Ranking minibinder variants against an adenylate cyclase

The target is an adenylate cyclase protein from the TACK group, possibly a single domain of it.

Target sequence: MSEITDEIKDFLNLQKLGYVATVSSDGTPNISPKGTIIGWSQNQLAFADIRSPDTIQNLKSNPNVEINVIDPLLRKGFLFKGLAKIIQDGTLYDDILKHYRDNDIKSPIGVIVLVDVTKISEVTSPLYDMGITEDEIKSKWKKHFDSL

Starting minibinder: SKKAERNKAFSEIEKGFDDQWNAVIKKAKKKGLSKQNVGKAKALKAETKAAIKDYKNLPVGDPKAVSYAAMLNQYFFDVDDLEIML

Predicted structure:
Amino acid sequence: MSEITDEIKDFLNLQKLGYVATVSSDGTPNISPKGTIIGWSQNQLAFADIRSPDTIQNLKSNPNVEINVIDPLLRKGFLFKGLAKIIQDGTLYDDILKHYRDNDIKSPIGVIVLVDVTKISEVTSPLYDMGITEDEIKSKWKKHFDSL
Amino acid sequence: SKKAERNKAFSEIEKGFDDQWNAVIKKAKKKGLSKQNVGKAKALKAETKAAIKDYKNLPVGDPKAVSYAAMLNQYFFDVDDLEIML
Repeated sequence: MSEITDEIKDFLNLQKLGYVATVSSDGTPNISPKGTIIGWSQNQLAFADIRSPDTIQNLKSNPNVEINVIDPLLRKGFLFKGLAKIIQDGTLYDDILKHYRDNDIKSPIGVIVLVDVTKISEVTSPLYDMGITEDEIKSKWKKHFDSL
Repeated sequence: SKKAERNKAFSEIEKGFDDQWNAVIKKAKKKGLSKQNVGKAKALKAETKAAIKDYKNLPVGDPKAVSYAAMLNQYFFDVDDLEIML
């Protein structure tokens, strides 16, 4: 539903990369990859903004955000819907920043985005509906990535 | 208008998406995927087209626009999955 379980937190820690959907003030969609997606609490995600001024500007004008995190081999994951808060200083900012530094994120961080999650949906590849097995999907994608 | 400018900028994304889906469906038929699975691929394309149409009808600034951005991101993952299997 909307709880970030320990299983989901472990999944996020393994994948880290998510695709953050926002909307500009003129209504155009924006997708920004973020390598710092984590579960911060039972109902909050966090990600760091390093050099994504459009994402931050969009969230200031429209705090609605959706984040898609997918296992790139299994093509399964989660879609998170929520409302963004931009954190730039204070105790909460310092705590989340410390978490990133303790986990070897060394890039300069401008702001931290905290997302109050309102809905979590499982997402899966349509290949599963077509009867293709997890082993087949993983094998095909692993071969593709190994060939890059 | 702002809506018209938004929709014009979006049309290039839509065309690229159509081209990719049409190529994938054509390849699926050539590779002998079942009629049922070709039908599922066509249904996914149709869902995406309907979502793009709904997005184009949204007022500028409608908060639902973010859900369409997320859906389009997922549809690109979906079409890539079909391509890798073919």

All structures here are computed, not measured, as is every verdict on whether a mutation strengthens, weakens or maintains binding.

1. A4E, in helix 1 of the binder, ranks level with the starting design, which remains the template, the design that each new trial builds on. Neither alanine nor glutamate makes a lasting contact with the target, so the added charge probably has nothing to act on.

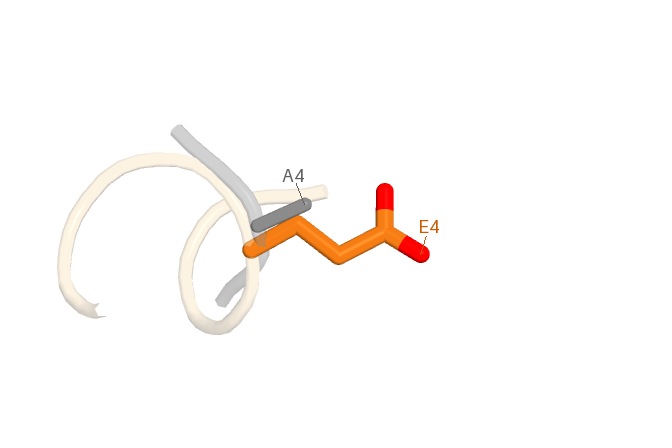
The A4E site, with no target residue near enough to draw; close-ups show the old side chain in gray, the new one in orange and any target residues in blue. In every panel, a dashed line is a polar contact in that particular model; the text follows the consensus of the predictions, so the two can differ.

2. L44A, in helix 2, scores far below the template. The binder's Leu44 rests against target Pro126, whereas alanine keeps no steady hold on the target, and binder Ile84 also loses target Lys140. Shortening the side chain likely removes useful nonpolar cover from the proline ring.

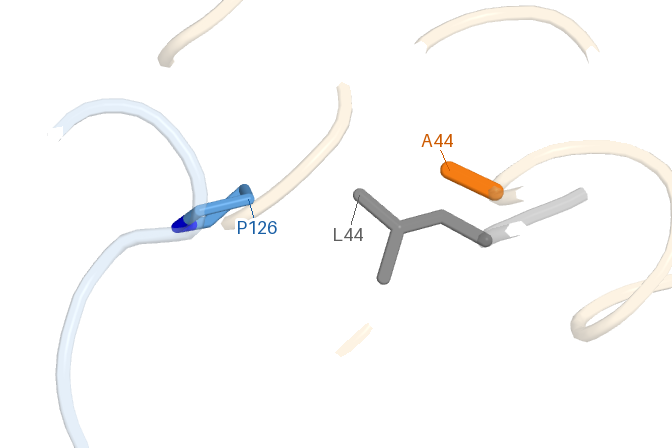
L44A beside target Pro126.

3. D81M, in helix 3, makes predicted binding much weaker. Binder Asp81 forms a salt bridge with the target's Arg75, hydrogen-bonds to its Ser125 and Trp141, and lies against its Leu127. Methionine has no carboxylate to serve these polar partners, which may explain the loss, although the mutant cannot be placed reliably on the target.

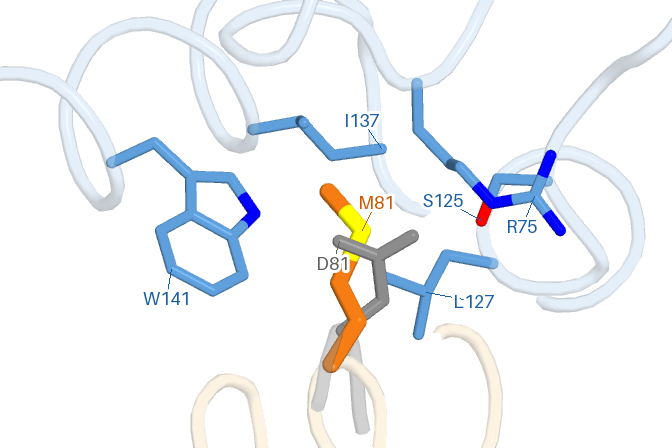
D81M among target Arg75, Ser125, Leu127, Ile137 and Trp141.

4. I84S, near the end of helix 3, ranks far worse. The isoleucine sits against Lys140, Trp141 and His144 on a target helix, while the serine variant has no dependable modelled position. A small polar group is probably a poor match for these rings and the lysine's hydrocarbon stem.

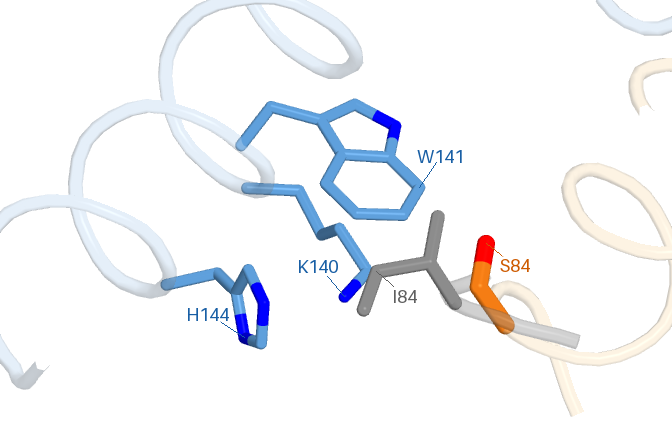
I84S with target Lys140, Trp141 and His144.

5. L82F, in helix 3, scores above the template and is carried forward. Leucine reaches only the target's Met130, but phenylalanine also meets its Pro126 and Leu127. Broader coverage of this hydrophobic patch appears to outweigh the loss of hydrogen bonds from binder Asn37 and Lys40 to the target backbone.

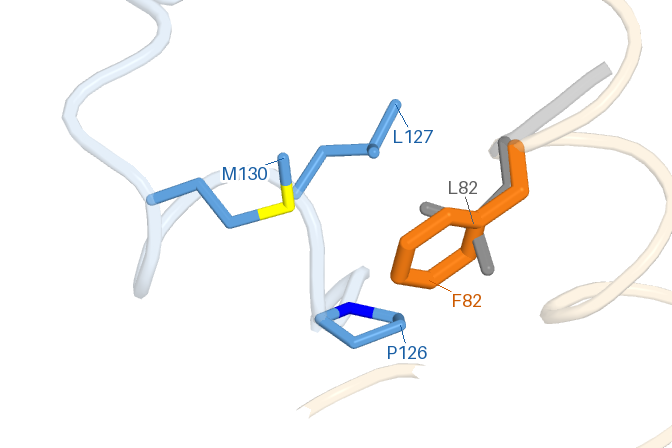
L82F with target Pro126, Leu127 and Met130.

6. With V66F, early in helix 3, predicted binding is far weaker. Valine nestles against the target's strands, at Ala21 to Val23 and Asn64 to Glu66. The mutant yields no trustworthy arrangement of the complex, so crowding by the larger ring is only a plausible explanation.

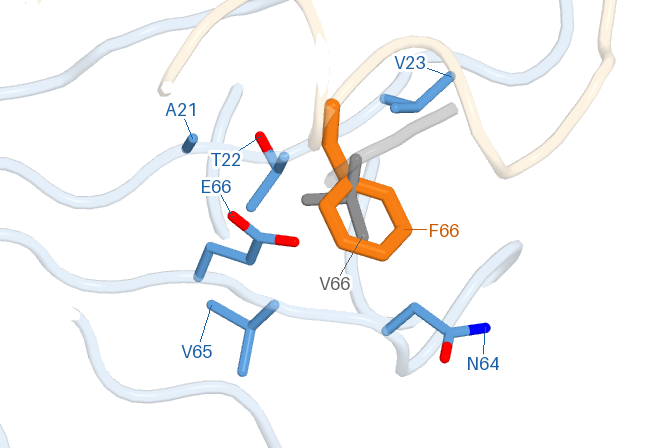
V66F with target Ala21 to Val23 and Asn64 to Glu66.

7. F77N, in helix 3, ranks worse. Phenylalanine lies against target Tyr19 and Ile70, whereas asparagine only grazes target Asn68, Ile70 and Arg75. The hydrogen bond from binder Gln74 to target Asn68 also disappears. Lost hydrophobic contact is a likely cause of the drop.

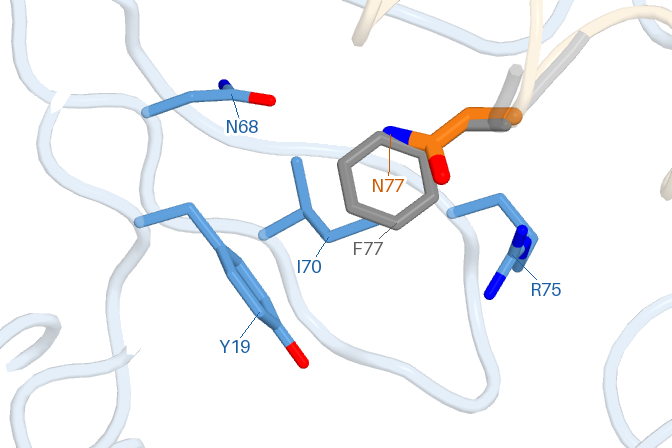
F77N near target Tyr19, Asn68, Ile70 and Arg75.

8. N73D, in helix 3, falls far below the template. Binder Asn73 touches target Ile31, and aspartate exchanges that contact for a hydrogen bond to target Asn68. The side chains are nearly the same shape, so the penalty may come from placing a negative charge in a sheltered part of the interface.

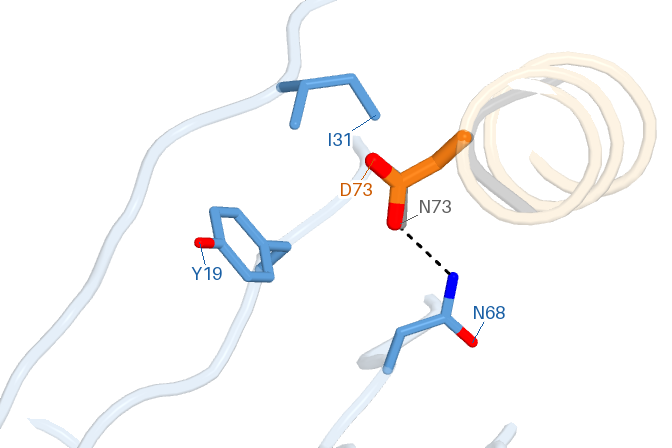
N73D with target Tyr19, Ile31 and Asn68.

9. F82Y leaves the ranking essentially unchanged, and the template keeps Phe82. Tyrosine covers the same target residues, Pro126, Leu127 and Met130. This suggests that the aromatic ring does the work and the hydroxyl is simply tolerated.

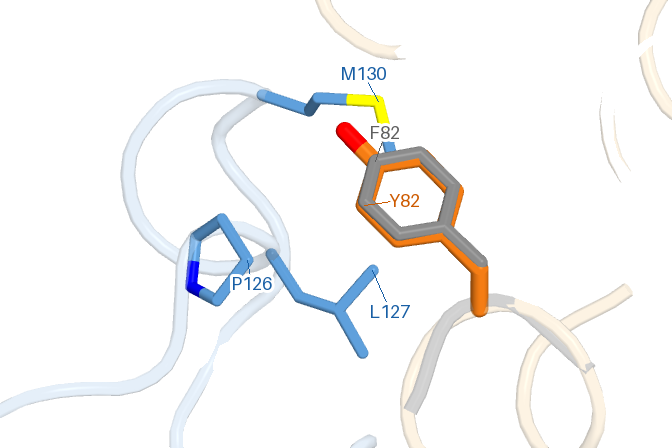
F82Y beside target Pro126, Leu127 and Met130.

10. D62L, in the binder loop before helix 3, weakens predicted binding. Both side chains only brush target Asn62, and contacts elsewhere show a mix of gains and losses, so the interface offers no clear explanation. Aspartate may suit the loop itself better than a hydrophobic residue does.

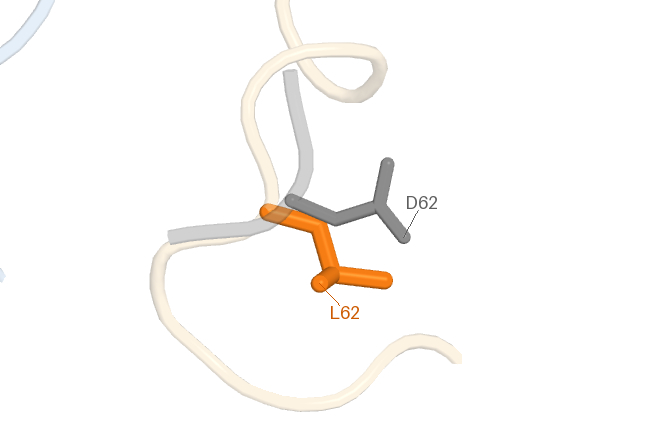
The D62L site, with no target residue close enough to be shown.

11. F77E scores far below the template. Glutamate merely skims target Tyr19, Ile70 and Arg75, and binder Gln74 again loses its hydrogen bond to target Asn68. No salt bridge forms with the nearby arginine. As with asparagine, a polar group seems unable to replace nonpolar contact here, and a charge probably adds a cost for shedding water.

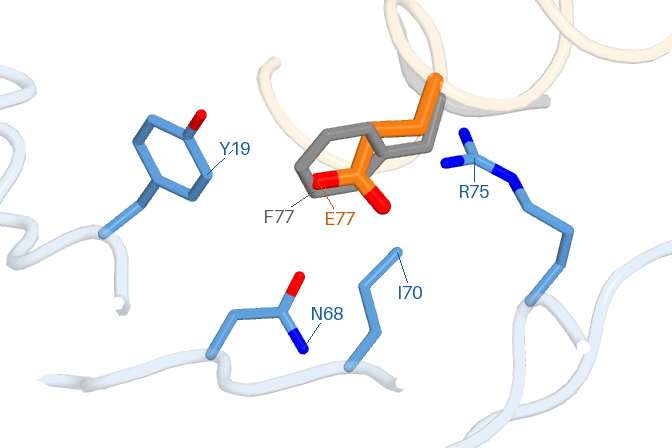
F77E near target Tyr19, Asn68, Ile70 and Arg75.

12. F77L ranks about even with the template, which retains Phe77. Leucine gives up target Tyr19 but stays against target Ile70, and a hydrogen bond forms between its backbone and target Arg75. Set beside the polar replacements, this result implies that hydrophobic character matters more than aromaticity at this position.

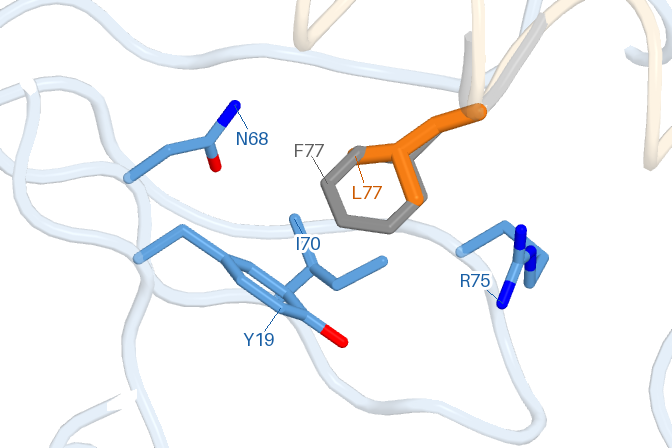
F77L with target Tyr19, Asn68, Ile70 and Arg75.

13. I84Y ranks much worse. Tyrosine still meets target Trp141 and His144 and makes a backbone hydrogen bond to target Lys140. However, binder Phe77 loses target Ile70, and binder Asp80 loses target Trp141. The bulky ring may unsettle helix 3; together with the serine result, this points to a site suited to a medium-sized nonpolar side chain.

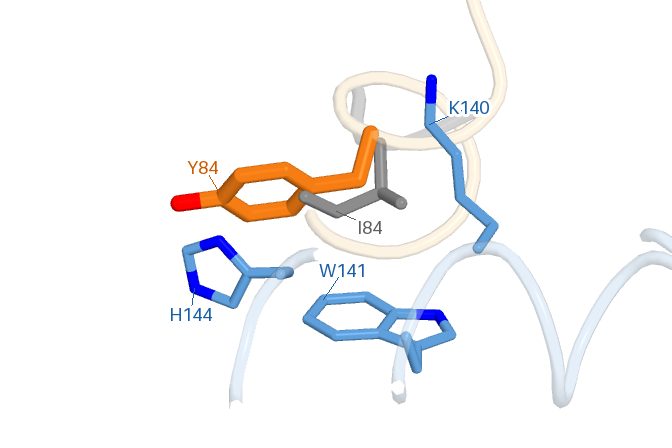
I84Y beside target Lys140, Trp141 and His144.

14. D78W, in helix 3, gives stronger predicted binding and joins the template. Aspartate touches only target Pro126, while tryptophan extends along the adjoining target loop as well, over Val123, Thr124 and Ser125. Binder Ala70 gains a backbone hydrogen bond to target Asn68, and binder Gln74 settles against target Asn68 and Val123. The broad indole likely fills space that aspartate leaves open.

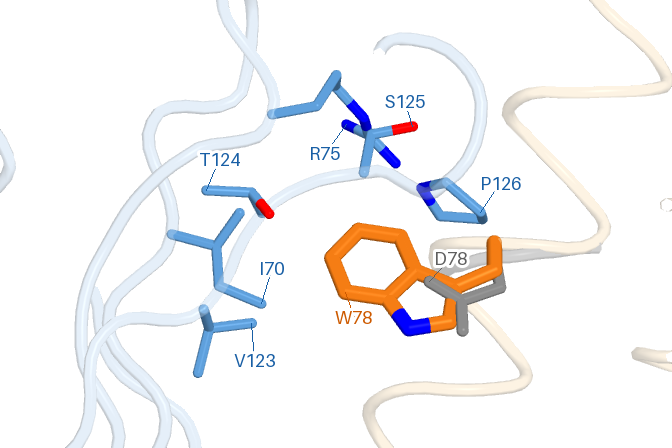
D78W with target Ile70, Arg75 and Val123 to Pro126.

15. F10L, in helix 1, ranks better and becomes the new template. Both side chains rest on target Pro29, and the only other difference is that binder Arg6 loses target Thr28. The contacts do not account for the gain, though the smaller leucine may fit more comfortably.

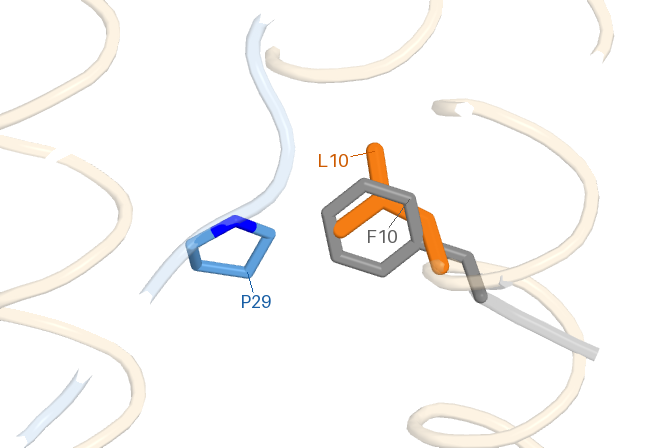
F10L beside target Pro29.

16. W78F scores on a par with the template, so Trp78 stays. Phenylalanine keeps target Val123, Ser125 and Pro126 but misses Thr124. A smaller aromatic ring apparently covers enough of this stretch.

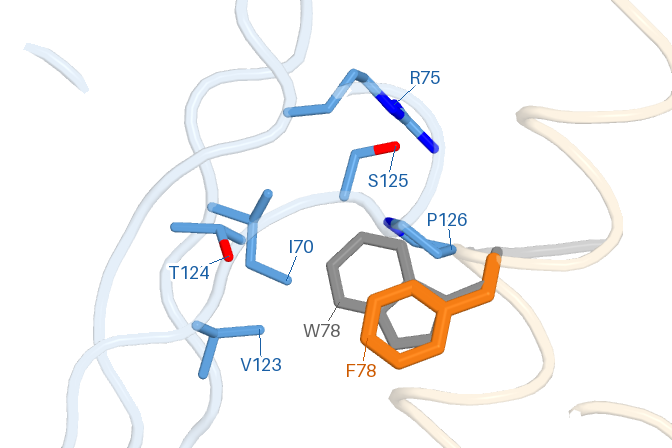
W78F with target Ile70, Arg75 and Val123 to Pro126.

17. K2H, at the start of helix 1, makes no appreciable difference and is not kept. Either residue leans on target Asp26 without forming a salt bridge, which suggests that lysine's charge contributes little here.

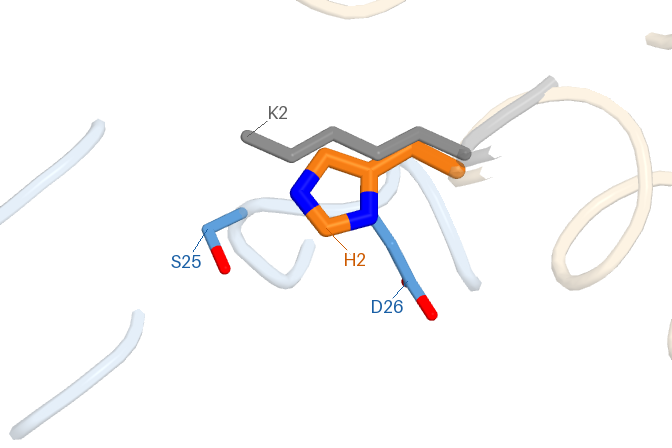
K2H near target Ser25 and Asp26.

18. Predicted binding holds steady with K40S, in helix 2, and the template keeps Lys40. Serine touches target Met130 just as lysine does, so the long, charged side chain seems dispensable.

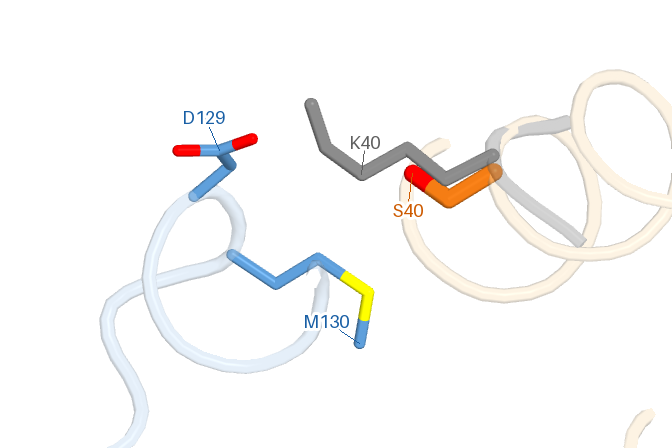
K40S near target Asp129 and Met130.

19. M85A, at the end of helix 3, ranks about the same and is not adopted. Methionine contacts target Leu127, Ile132 and Lys140, of which alanine retains only Lys140. The binder's Leu86 now reaches target Leu127, perhaps making up for the smaller side chain.

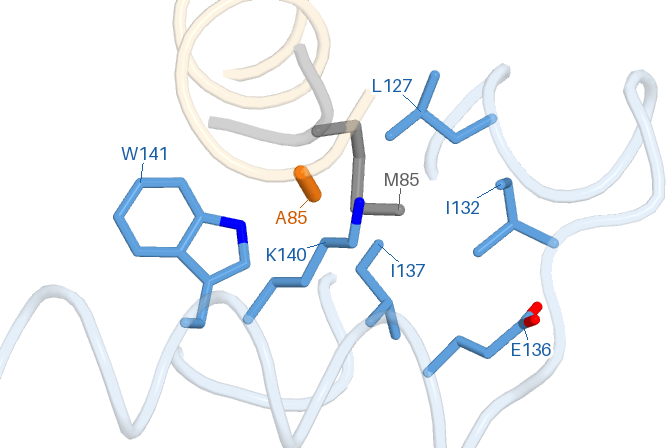
M85A with target residues including Leu127, Ile132 and Lys140.

The best design overall carries F10L/D78W/L82F. It ranks far better than the starting design, and its interface is predicted with confidence.

Final sequence: SKKAERNKALSEIEKGFDDQWNAVIKKAKKKGLSKQNVGKAKALKAETKAAIKDYKNLPVGDPKAVSYAAMLNQYFFWVDDFEIML

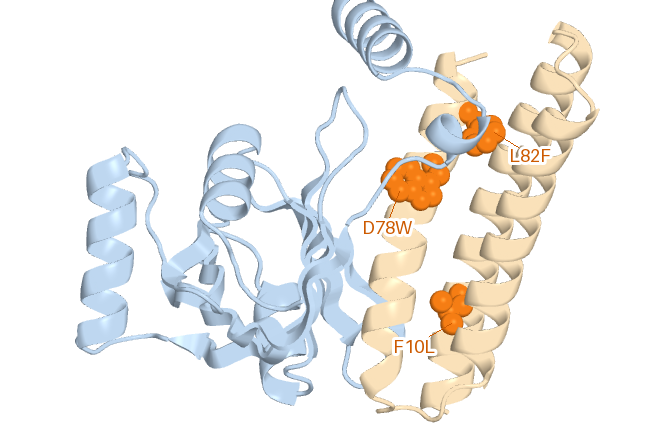
The whole final complex, with the target in pale blue, the binder in pale orange and the side chains changed by F10L/D78W/L82F as orange spheres.

The predictions favor a binder whose helix 3 carries most of the interface, running from the target's strands to its helical surface around Pro126 and Trp141. On the binder, they favor aromatic rings at position 78 (tryptophan or phenylalanine), along target Val123 to Pro126, and at position 82 (phenylalanine or tyrosine), against target Leu127 and Met130. Binder position 77 calls for a hydrophobic residue, phenylalanine or leucine, on target Ile70. Aliphatic side chains do best among those tried at binder Val66, on the target's strands, and Ile84, beside target Trp141 and His144. From the other helices, binder Leu10 and Leu44 cover target Pro29 and Pro126, respectively.

The polar residues to keep on the binder are Asp81, paired with target Arg75, Ser125 and Trp141, and the neutral Asn73, next to target Ile31 and Asn68. Its loop residue Asp62 is also preferred over leucine, while positions 2, 4, 40 and 85 tolerate the replacements tried. The predictions argue against a negative charge at binder position 73, polar side chains at 77, bulky rings at 66 or 84, small residues at 44 or 84, and loss of the carboxylate at 81.